# Designing a nanobody against acyl-CoA-binding protein

Target, a bacterial acyl-CoA-binding protein (ACBP): MVTDQEFQQAVSQSQQLSKRPSNEELLKLYALYKQATEGDVKGERPGGFDFKAMAKYGAWEEQKGKSAEQAKQEYVALVSGLQQRLG

Starting nanobody, numbered sequentially: QVQLQESGGGLVQAGGSLRLSCAASGSIEDFLYAGWYRQAPGKEREQVAGIERNGITGYADSVKGRFTISRDNDTVYLQMNSLKPEDTAVYYCAAIGVEVGPSYDLYDYWGQGTQVTVSS

Structure prediction before any mutation:
């Protein structure tokens, strides 16, 4: 069970890593953060070659259906793993 | 700092082929999306082709069936077949990365461009 305090601490810790996570890892953190704080992805999937909008929508959409509690737990776990690997 | 370097441009006769390459200073597989844009003299830069991290590709209508985007670990390719004079442009490679949170803003990296000239 992850408290709101543990979640916010993980958010802060993700910004203090000695090495930069991969873009995929960062996008997953974004997606879990959005799911935890705003719920399921909103709006229609972007079309065309709007790569930035597509990337954010798609990553958030992959988390659809997770409760805020589950998303926070996964966020904290991901940051914990990153801390062990990247410092 | 990630850097992108295009190569493979040049002069080719109509109906010919060229293969453009875009080498990244890091792993190209780490980018969320990579793509090719082009800009002809006096025109705005337009999207030509893109490839998502999961391998899904997309193409502008004007190049469908003639151009193919692909990638390996460090390089994104654009195979250009059946070239036409209207394909003449500077071709740019672009890729998308993510900033460290909490905003997780996305930003683009761009190459310097490579000239493609198709003579009639």
């Amino acid at each position: 069970m992850v408290t709101d305090q543990e979640f916010q601490q993980a958010v802060s810790q993700s910004q203090q890593l000695s090495k930069r996570p991969s873009n995929e890892e960062l996008l997953k953190l974004y997606a879990l953060y959005k799911q935890a704080t705003e719920g399921d992805v909103k709006g229609e999937r972007p079309g065309g070659f709007d790569f930035k909008a597509m990337a954010k929508y798609g990553a958030w959409e992959e988390q659809k259906g997770k409760s805020a509690e589950q998303a926070k737990q996964e966020y904290v776990a991901l940051v914990s793993g990153l801390q062990q690997r990247l410092g | 700092q990630v850097q992108l370097q295009e190569s493979g441009g040049g002069l080719v006769q109509a109906g010919g082929s060229l293969r453009l390459s875009c080498a990244a200073s890091g792993s190209i597989e780490d980018f969320l999306y990579a793509g090719w844009y082009r800009q002809a003299p006096g025109k705005e830069r337009e999207q030509v082709a893109g490839i998502e991290r999961n391998g899904i590709t997309g193409y502008a209508d004007s190049v469908k069936g003639r151009f193919t985007i692909s990638r390996d670990n460090d390089t994104v390719y654009l195979q250009m077949n059946s070239l036409k004079p209207e394909d003449t442009a500077v071709y740019y490679c672009a890729a998308i990365g993510v900033e460290v949170g909490p905003s997780y803003d996305l930003y683009d990296y761009w190459g310097q461009g490579t000239q493609v000239t198709v003579s009639s």

All structures and effects described here are computational predictions of the binding interface, not measurements.

## The CDR1 and CDR3 loops

What happens if the nanobody's Phe31 in CDR1 changes to Trp and Pro102 in CDR3 to Leu?

Result: The variant is predicted to bind more weakly than its parent, the starting design. Neither docks reliably, so the comparison is tentative and contacts cannot explain it.

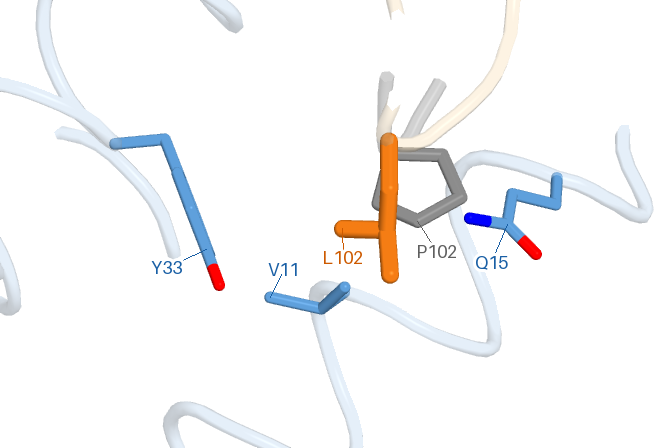
Pro102 to Leu with target Val11, Gln15 and Tyr33; close-ups show old side chains in gray, new ones in orange and target residues in blue. Here and below, any dashes link polar atoms that lie close in one sampled model; a bond that most other predictions lack is treated as absent in the text.

What about Leu32 to Asn, Val98 to Leu, Glu99 to Tyr and Asp108 to Ser?

Result: These changes are expected to reduce affinity. They remove two negative charges and make position 32 polar, but the binding mode remains uncertain.

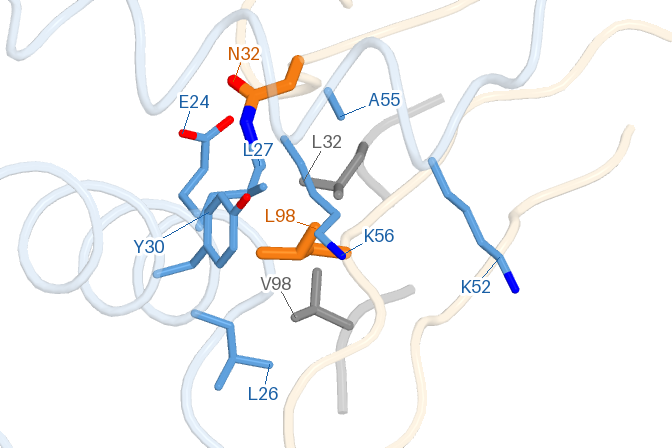
Val98 to Leu and Leu32 to Asn, with target Glu24, Leu26, Leu27 and Lys52.

How does Val98 to Leu fare alongside Tyr104 to His?

Result: The pair is predicted to be deleterious. With no dependable placement, neither the longer aliphatic chain nor the smaller ring can be blamed.

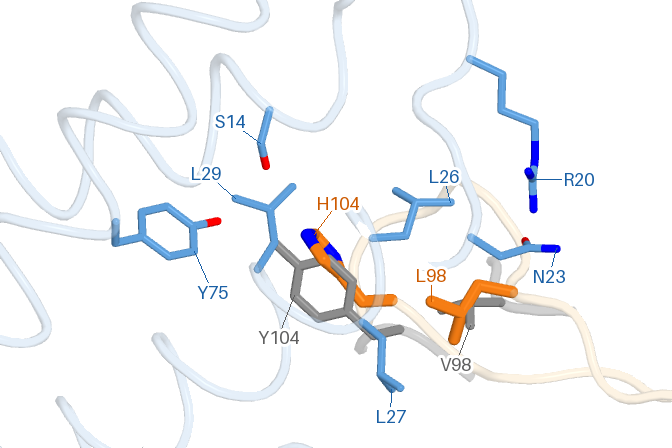
Tyr104 to His and Val98 to Leu, with target Ser14, Leu26, Leu27 and Tyr75.

What if Phe31 and Leu32 both change to Gly, with Pro102 to Ile and Tyr104 to Met?

Result: Weaker binding is predicted. Consecutive glycines may loosen CDR1, though the docking is too uncertain to tell.

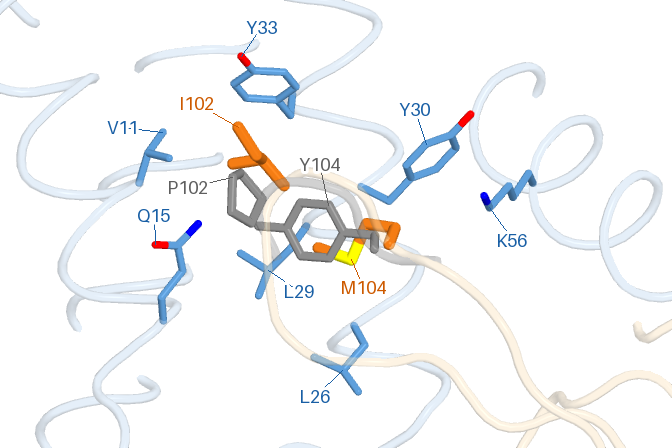
Tyr104 to Met and Pro102 to Ile, with target Gln15, Leu26, Tyr30 and Tyr33.

Within CDR1, what do Asp30 to Asn and Tyr33 to Met do?

Result: They are predicted to destabilize the complex. A charge and an aromatic ring are removed, but their partners cannot be identified reliably.

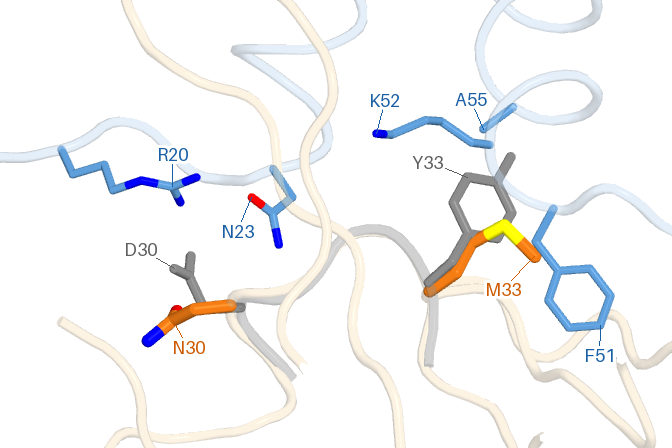
Asp30 to Asn and Tyr33 to Met, with target Asn23, Phe51 and Lys52, the old binder overlaid on the new pose.

And Asp30 to Ser, combined with Gly97 to Ile?

Result: Affinity is expected to fall. A branched residue could constrain CDR3 where glycine allows it to bend, but no trustworthy structure supports this.

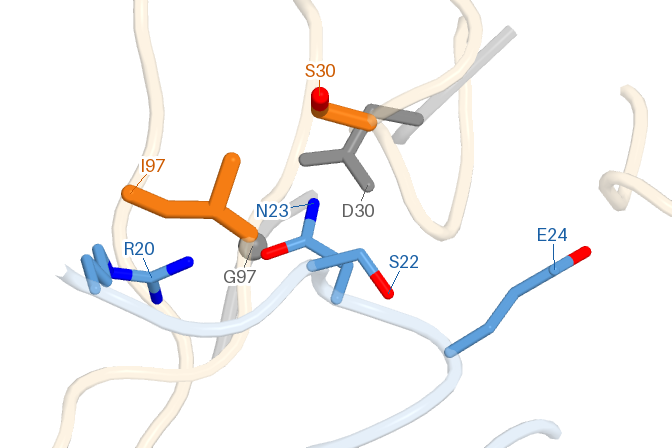
Asp30 to Ser and Gly97 to Ile, with target Arg20, Ser22, Asn23 and Glu24.

How does CDR3 respond to Gly101 to Ala and Tyr104 to Leu?

Result: This variant is predicted to bind more weakly, again without a settled orientation to explain why. The starting design remains the parent.

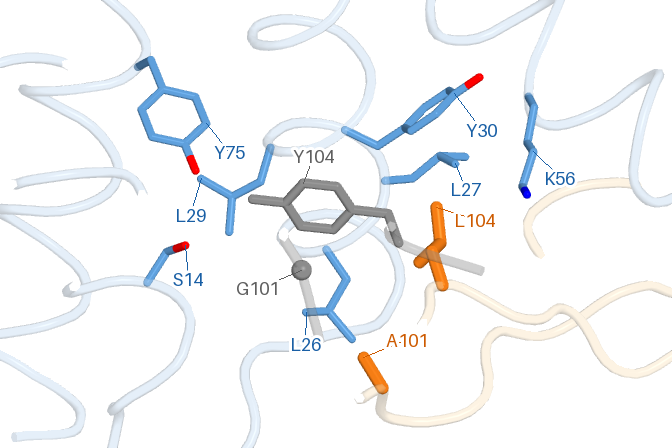
Tyr104 to Leu and Gly101 to Ala, with target Leu26, Leu29, Tyr30 and Tyr75.

## The stem and tip of CDR3

What follows from Ile96 to Phe and Leu106 to Ile?

Result: These changes are expected to enhance affinity, and the variant becomes the parent. A defined binding mode emerges, with Phe96 against the target's Lys52 and Ile106 against its Lys52 and Lys56. Lysine has a long hydrocarbon stalk beneath its charge, which may suit these nonpolar side chains.

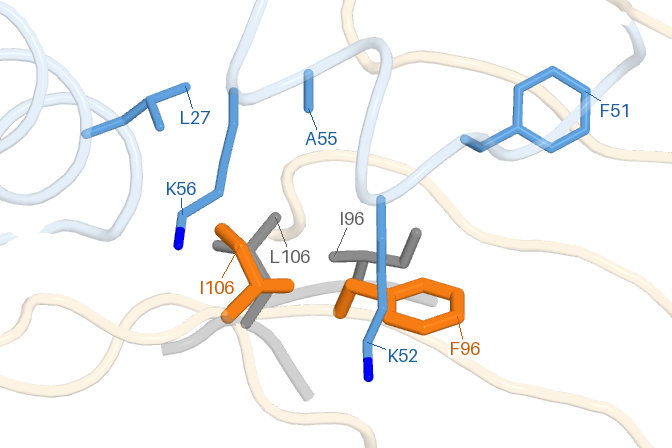
Leu106 to Ile and Ile96 to Phe, with target Phe51, Lys52, Ala55 and Lys56.

What is the effect of Phe96 to Gly together with Tyr104 to Gly?

Result: The pair is predicted to be beneficial and is carried forward. Yet position 96 loses its packing on target Lys52. Tyr104 had hydrogen-bonded to target Ser14 and Tyr75 and rested against Leu26, Leu29, Tyr30 and Tyr75, whereas Gly104 only grazes the surface. The nanobody's Gln47 also loses a hydrogen bond, and Asp108 a packing contact.

In exchange, Val98 gains packing on target Asn23, and Pro102 on target Tyr33. Removing two rings may let the loop settle differently, so a residue with many contacts is not necessarily the best occupant.

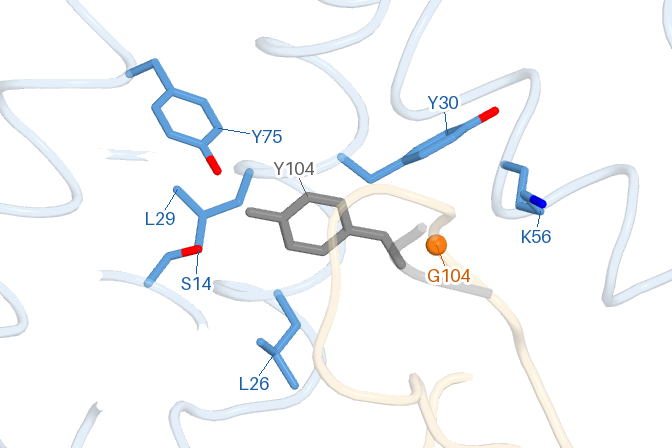
Tyr104 to Gly, with target Ser14, Leu26, Tyr30 and Tyr75.

## The surface around target Asn23 and Phe51

What comes of Phe31 to Leu and Tyr107 to Asn?

Result: The variant is predicted to bind more weakly. Either residue at 31 merely brushes target Asn23, and neither residue at 107 makes a lasting contact. The nanobody's Asp30 loses its packing on target Ser22, which suggests an indirect effect on loop shape.

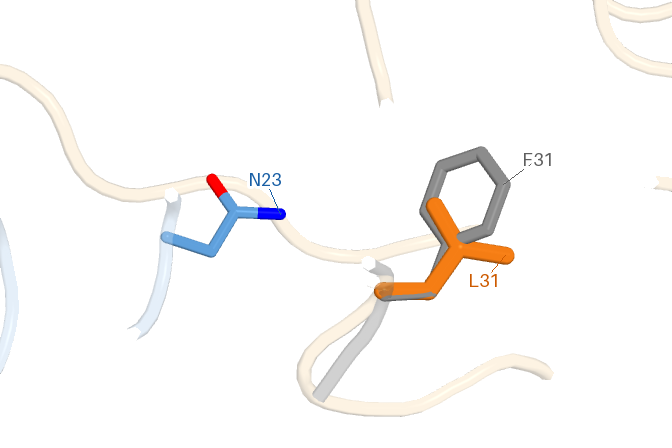
Phe31 to Leu, with target Asn23.

How do Ile28 to Leu in CDR1 and Ile56 to His in CDR2 compare with the parent?

Result: They are predicted to be neutral and are not kept. Position 28 stays clear of the target, and 56 only skims target Phe51, before and after. A new salt bridge from the nanobody's Asp105 to target Lys56 brings no net predicted gain.

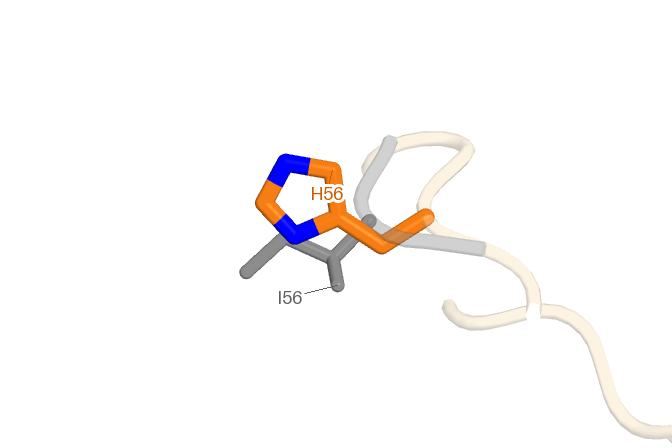
Ile56 to His, with no target residue near enough to draw.

What if Asp30, Gly50 and Gly101 all change to Glu, and Phe31 to Leu?

Result: This set is predicted to destabilize the complex greatly, and the defined binding mode is lost. In the parent, Asp30 hydrogen-bonds to target Asn23 and the backbone of Asn23 and Glu24, a geometry that a longer side chain may not reproduce. Gly50 lies beside target Phe49 and Phe51, probably a poor setting for a charge, but no single change is isolated.

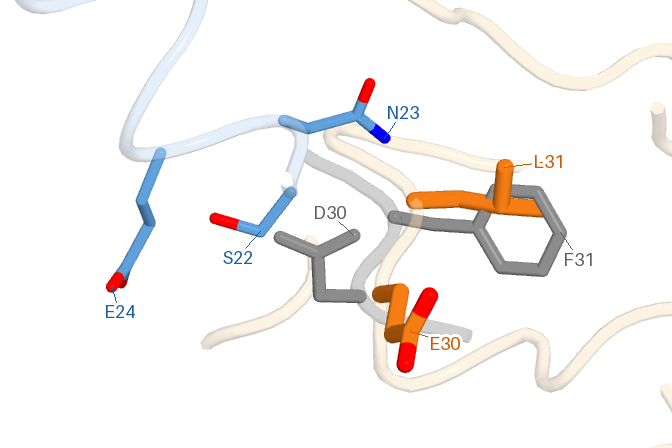
Asp30 to Glu and Phe31 to Leu, with target Ser22, Asn23 and Glu24.

What do Ile56 to Ser and Gly97 to Leu bring?

Result: They are expected to reduce affinity. Ser56 loses the faint contact with target Phe51, and Leu97 only grazes target Arg20 and Asn23. The nanobody's Asp30 loses its packing on target Ser22 and hydrogen bonds to Asn23. Bulk at 97 may displace CDR1, consistent with the earlier Ile97 variant.

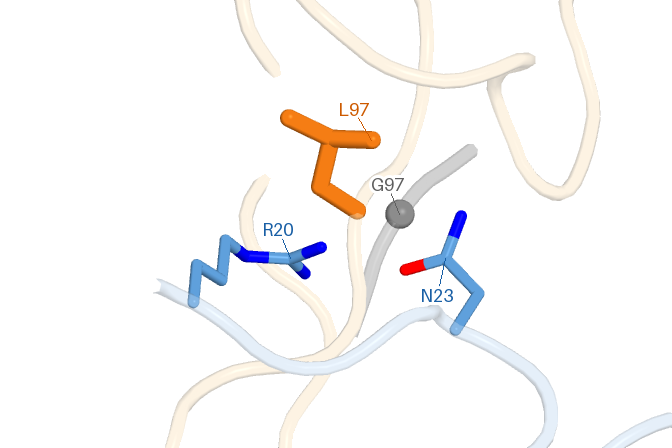
Gly97 to Leu, with target Arg20 and Asn23.

What happens when Asp30 to Glu accompanies Leu32 to Ser?

Result: Much weaker binding is predicted, and the nanobody no longer docks convincingly. The parent's Leu32 lies against target Asn23 and Leu27, a surface that small, polar serine would cover poorly. Glu30 may also disrupt the hydrogen bonds made by Asp30.

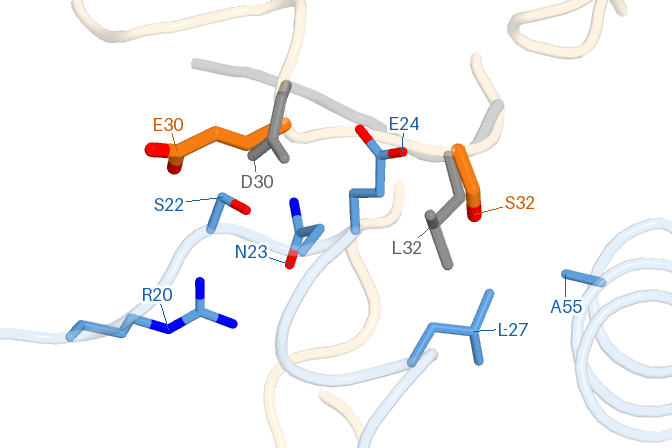
Asp30 to Glu and Leu32 to Ser, with target Asn23, Glu24 and Leu27, the variant overlaid on the parent's pose.

And Leu32 to Ile, paired with Glu99 to Pro?

Result: The pair is predicted to be strongly deleterious, leaving no reliable placement. Isoleucine branches nearer the backbone and may not fit target Asn23 and Leu27 as leucine does. Glu99 has only a glancing contact with target Arg20, but proline could distort the backbone beside Val98, which hydrogen-bonds to the target.

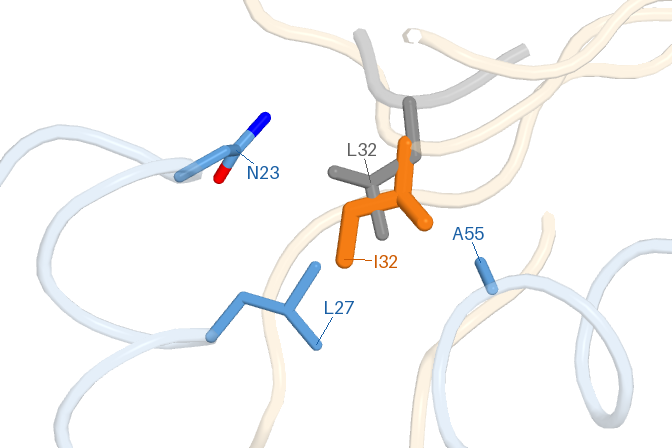
Leu32 to Ile, with target Asn23, Leu27 and Ala55.

## The target's leucines and lysines

What is the combined effect of Asp30 to Ser, Tyr33 to Ile, Val98 to Leu and Ile106 to Phe?

Result: The variant is predicted to bind much more tightly and becomes the parent. Ser30 retains only a backbone hydrogen bond to target Asn23, while Ile33 takes over tyrosine's packing on target Phe51 and Lys52. Leu98 gives up packing on target Asn23, but keeps backbone hydrogen bonds to Arg20 and Asn23 and packing on Leu26 and Leu27. Phe106 sets a ring against the same two target lysines as isoleucine did.

Elsewhere, the nanobody's Leu32 gains packing on target Glu24, its Arg53 reaches target Leu27, and its Gly104 backbone hydrogen-bonds to target Lys56. A better overall fit is plausible, though no one change earns the credit. Ser30 and Leu98 both appeared in variants predicted to bind more weakly, so context seems to matter.

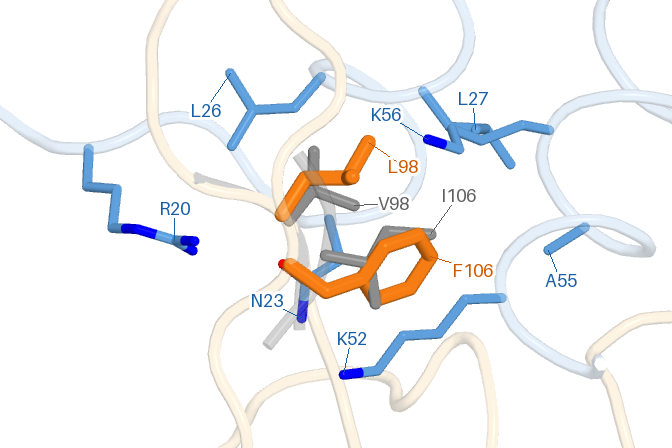
Val98 to Leu and Ile106 to Phe, with target Leu26, Leu27, Lys52 and Lys56.

What about Gly101 to Thr and Ser103 to Asp at the CDR3 tip?

Result: Predicted affinity is essentially unchanged, and the parent stays. Position 101 still just brushes target Gln15. Asp103, like serine, skims target Tyr30, and it approaches Lys56 without forming a salt bridge. The nanobody's Val100 loses its packing on target Gln15 at no evident net cost.

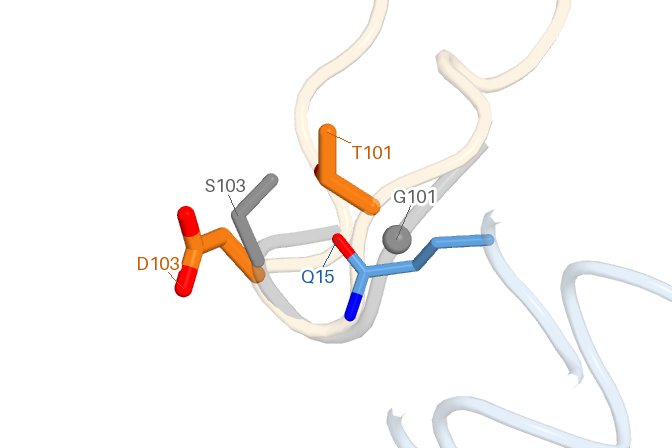
Ser103 to Asp and Gly101 to Thr, with target Gln15.

How does the complex respond to Asn54 to Glu, Tyr59 to His, Glu99 to Tyr and Val100 to Ile?

Result: These changes are expected to reduce affinity sharply, and the docking becomes uncertain. Of the four parent residues, only Val100 packs firmly, against target Gln15 and Leu26. Larger residues at 99 and 100 might crowd this spot, but the CDR2 changes could also contribute.

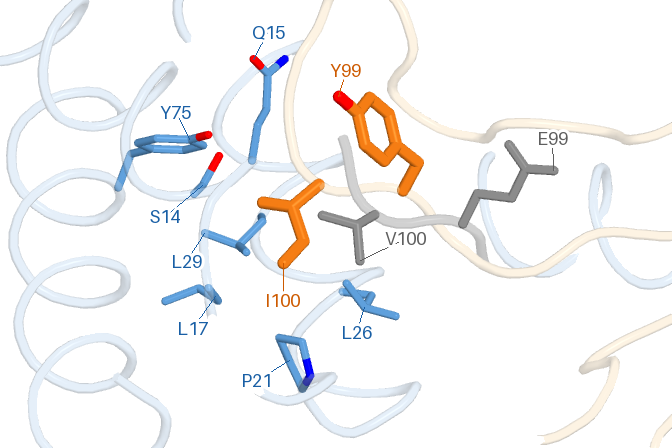
Val100 to Ile and Glu99 to Tyr, with target Ser14, Gln15, Pro21 and Leu26.

## The whole interface

The best design carries Asp30 to Ser, Tyr33 to Ile, Ile96 to Gly, Val98 to Leu, Tyr104 to Gly and Leu106 to Phe. It is predicted to bind much more tightly than the start, with moderate confidence in the modelled interface.

Final nanobody: QVQLQESGGGLVQAGGSLRLSCAASGSIESFLIAGWYRQAPGKEREQVAGIERNGITGYADSVKGRFTISRDNDTVYLQMNSLKPEDTAVYYCAAGGLEVGPSGDFYDYWGQGTQVTVSS

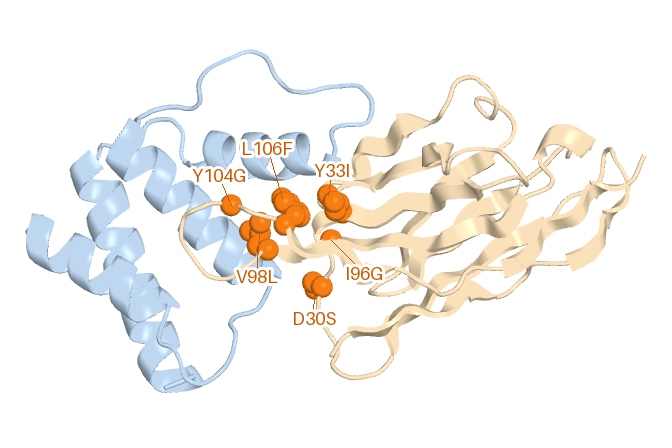
The final complex, with the target in pale blue, the nanobody in pale orange and side chains that differ from the start as orange spheres.

What does this target want? The predictions favor aliphatic side chains, the nanobody's Leu32, Leu98 and Val100, over target Leu26 and Leu27. They also favor nonpolar cover for target Phe51, Lys52 and Lys56, supplied by Ile33 and Phe106. The nanobody's Pro102 meets target Tyr33, and its framework Gln47 and Ala60 meet target Phe49.

Polar contacts surround this packing. The nanobody backbone at 30, 98 and 104 hydrogen-bonds to target Asn23, Arg20 and Lys56. Salt bridges join its Glu29 to target Arg20, its Arg53 to target Glu24 and Glu62, and its Asp108 to target Lys52.

Because the changes came in groups, advice on single positions is inferred. The predictions favor glycine at nanobody positions 96, 97 and 104 and a short polar residue at 30. They argue against Glu at 30, replacing Leu32, adding bulk at 97, or placing Pro or Tyr at 99.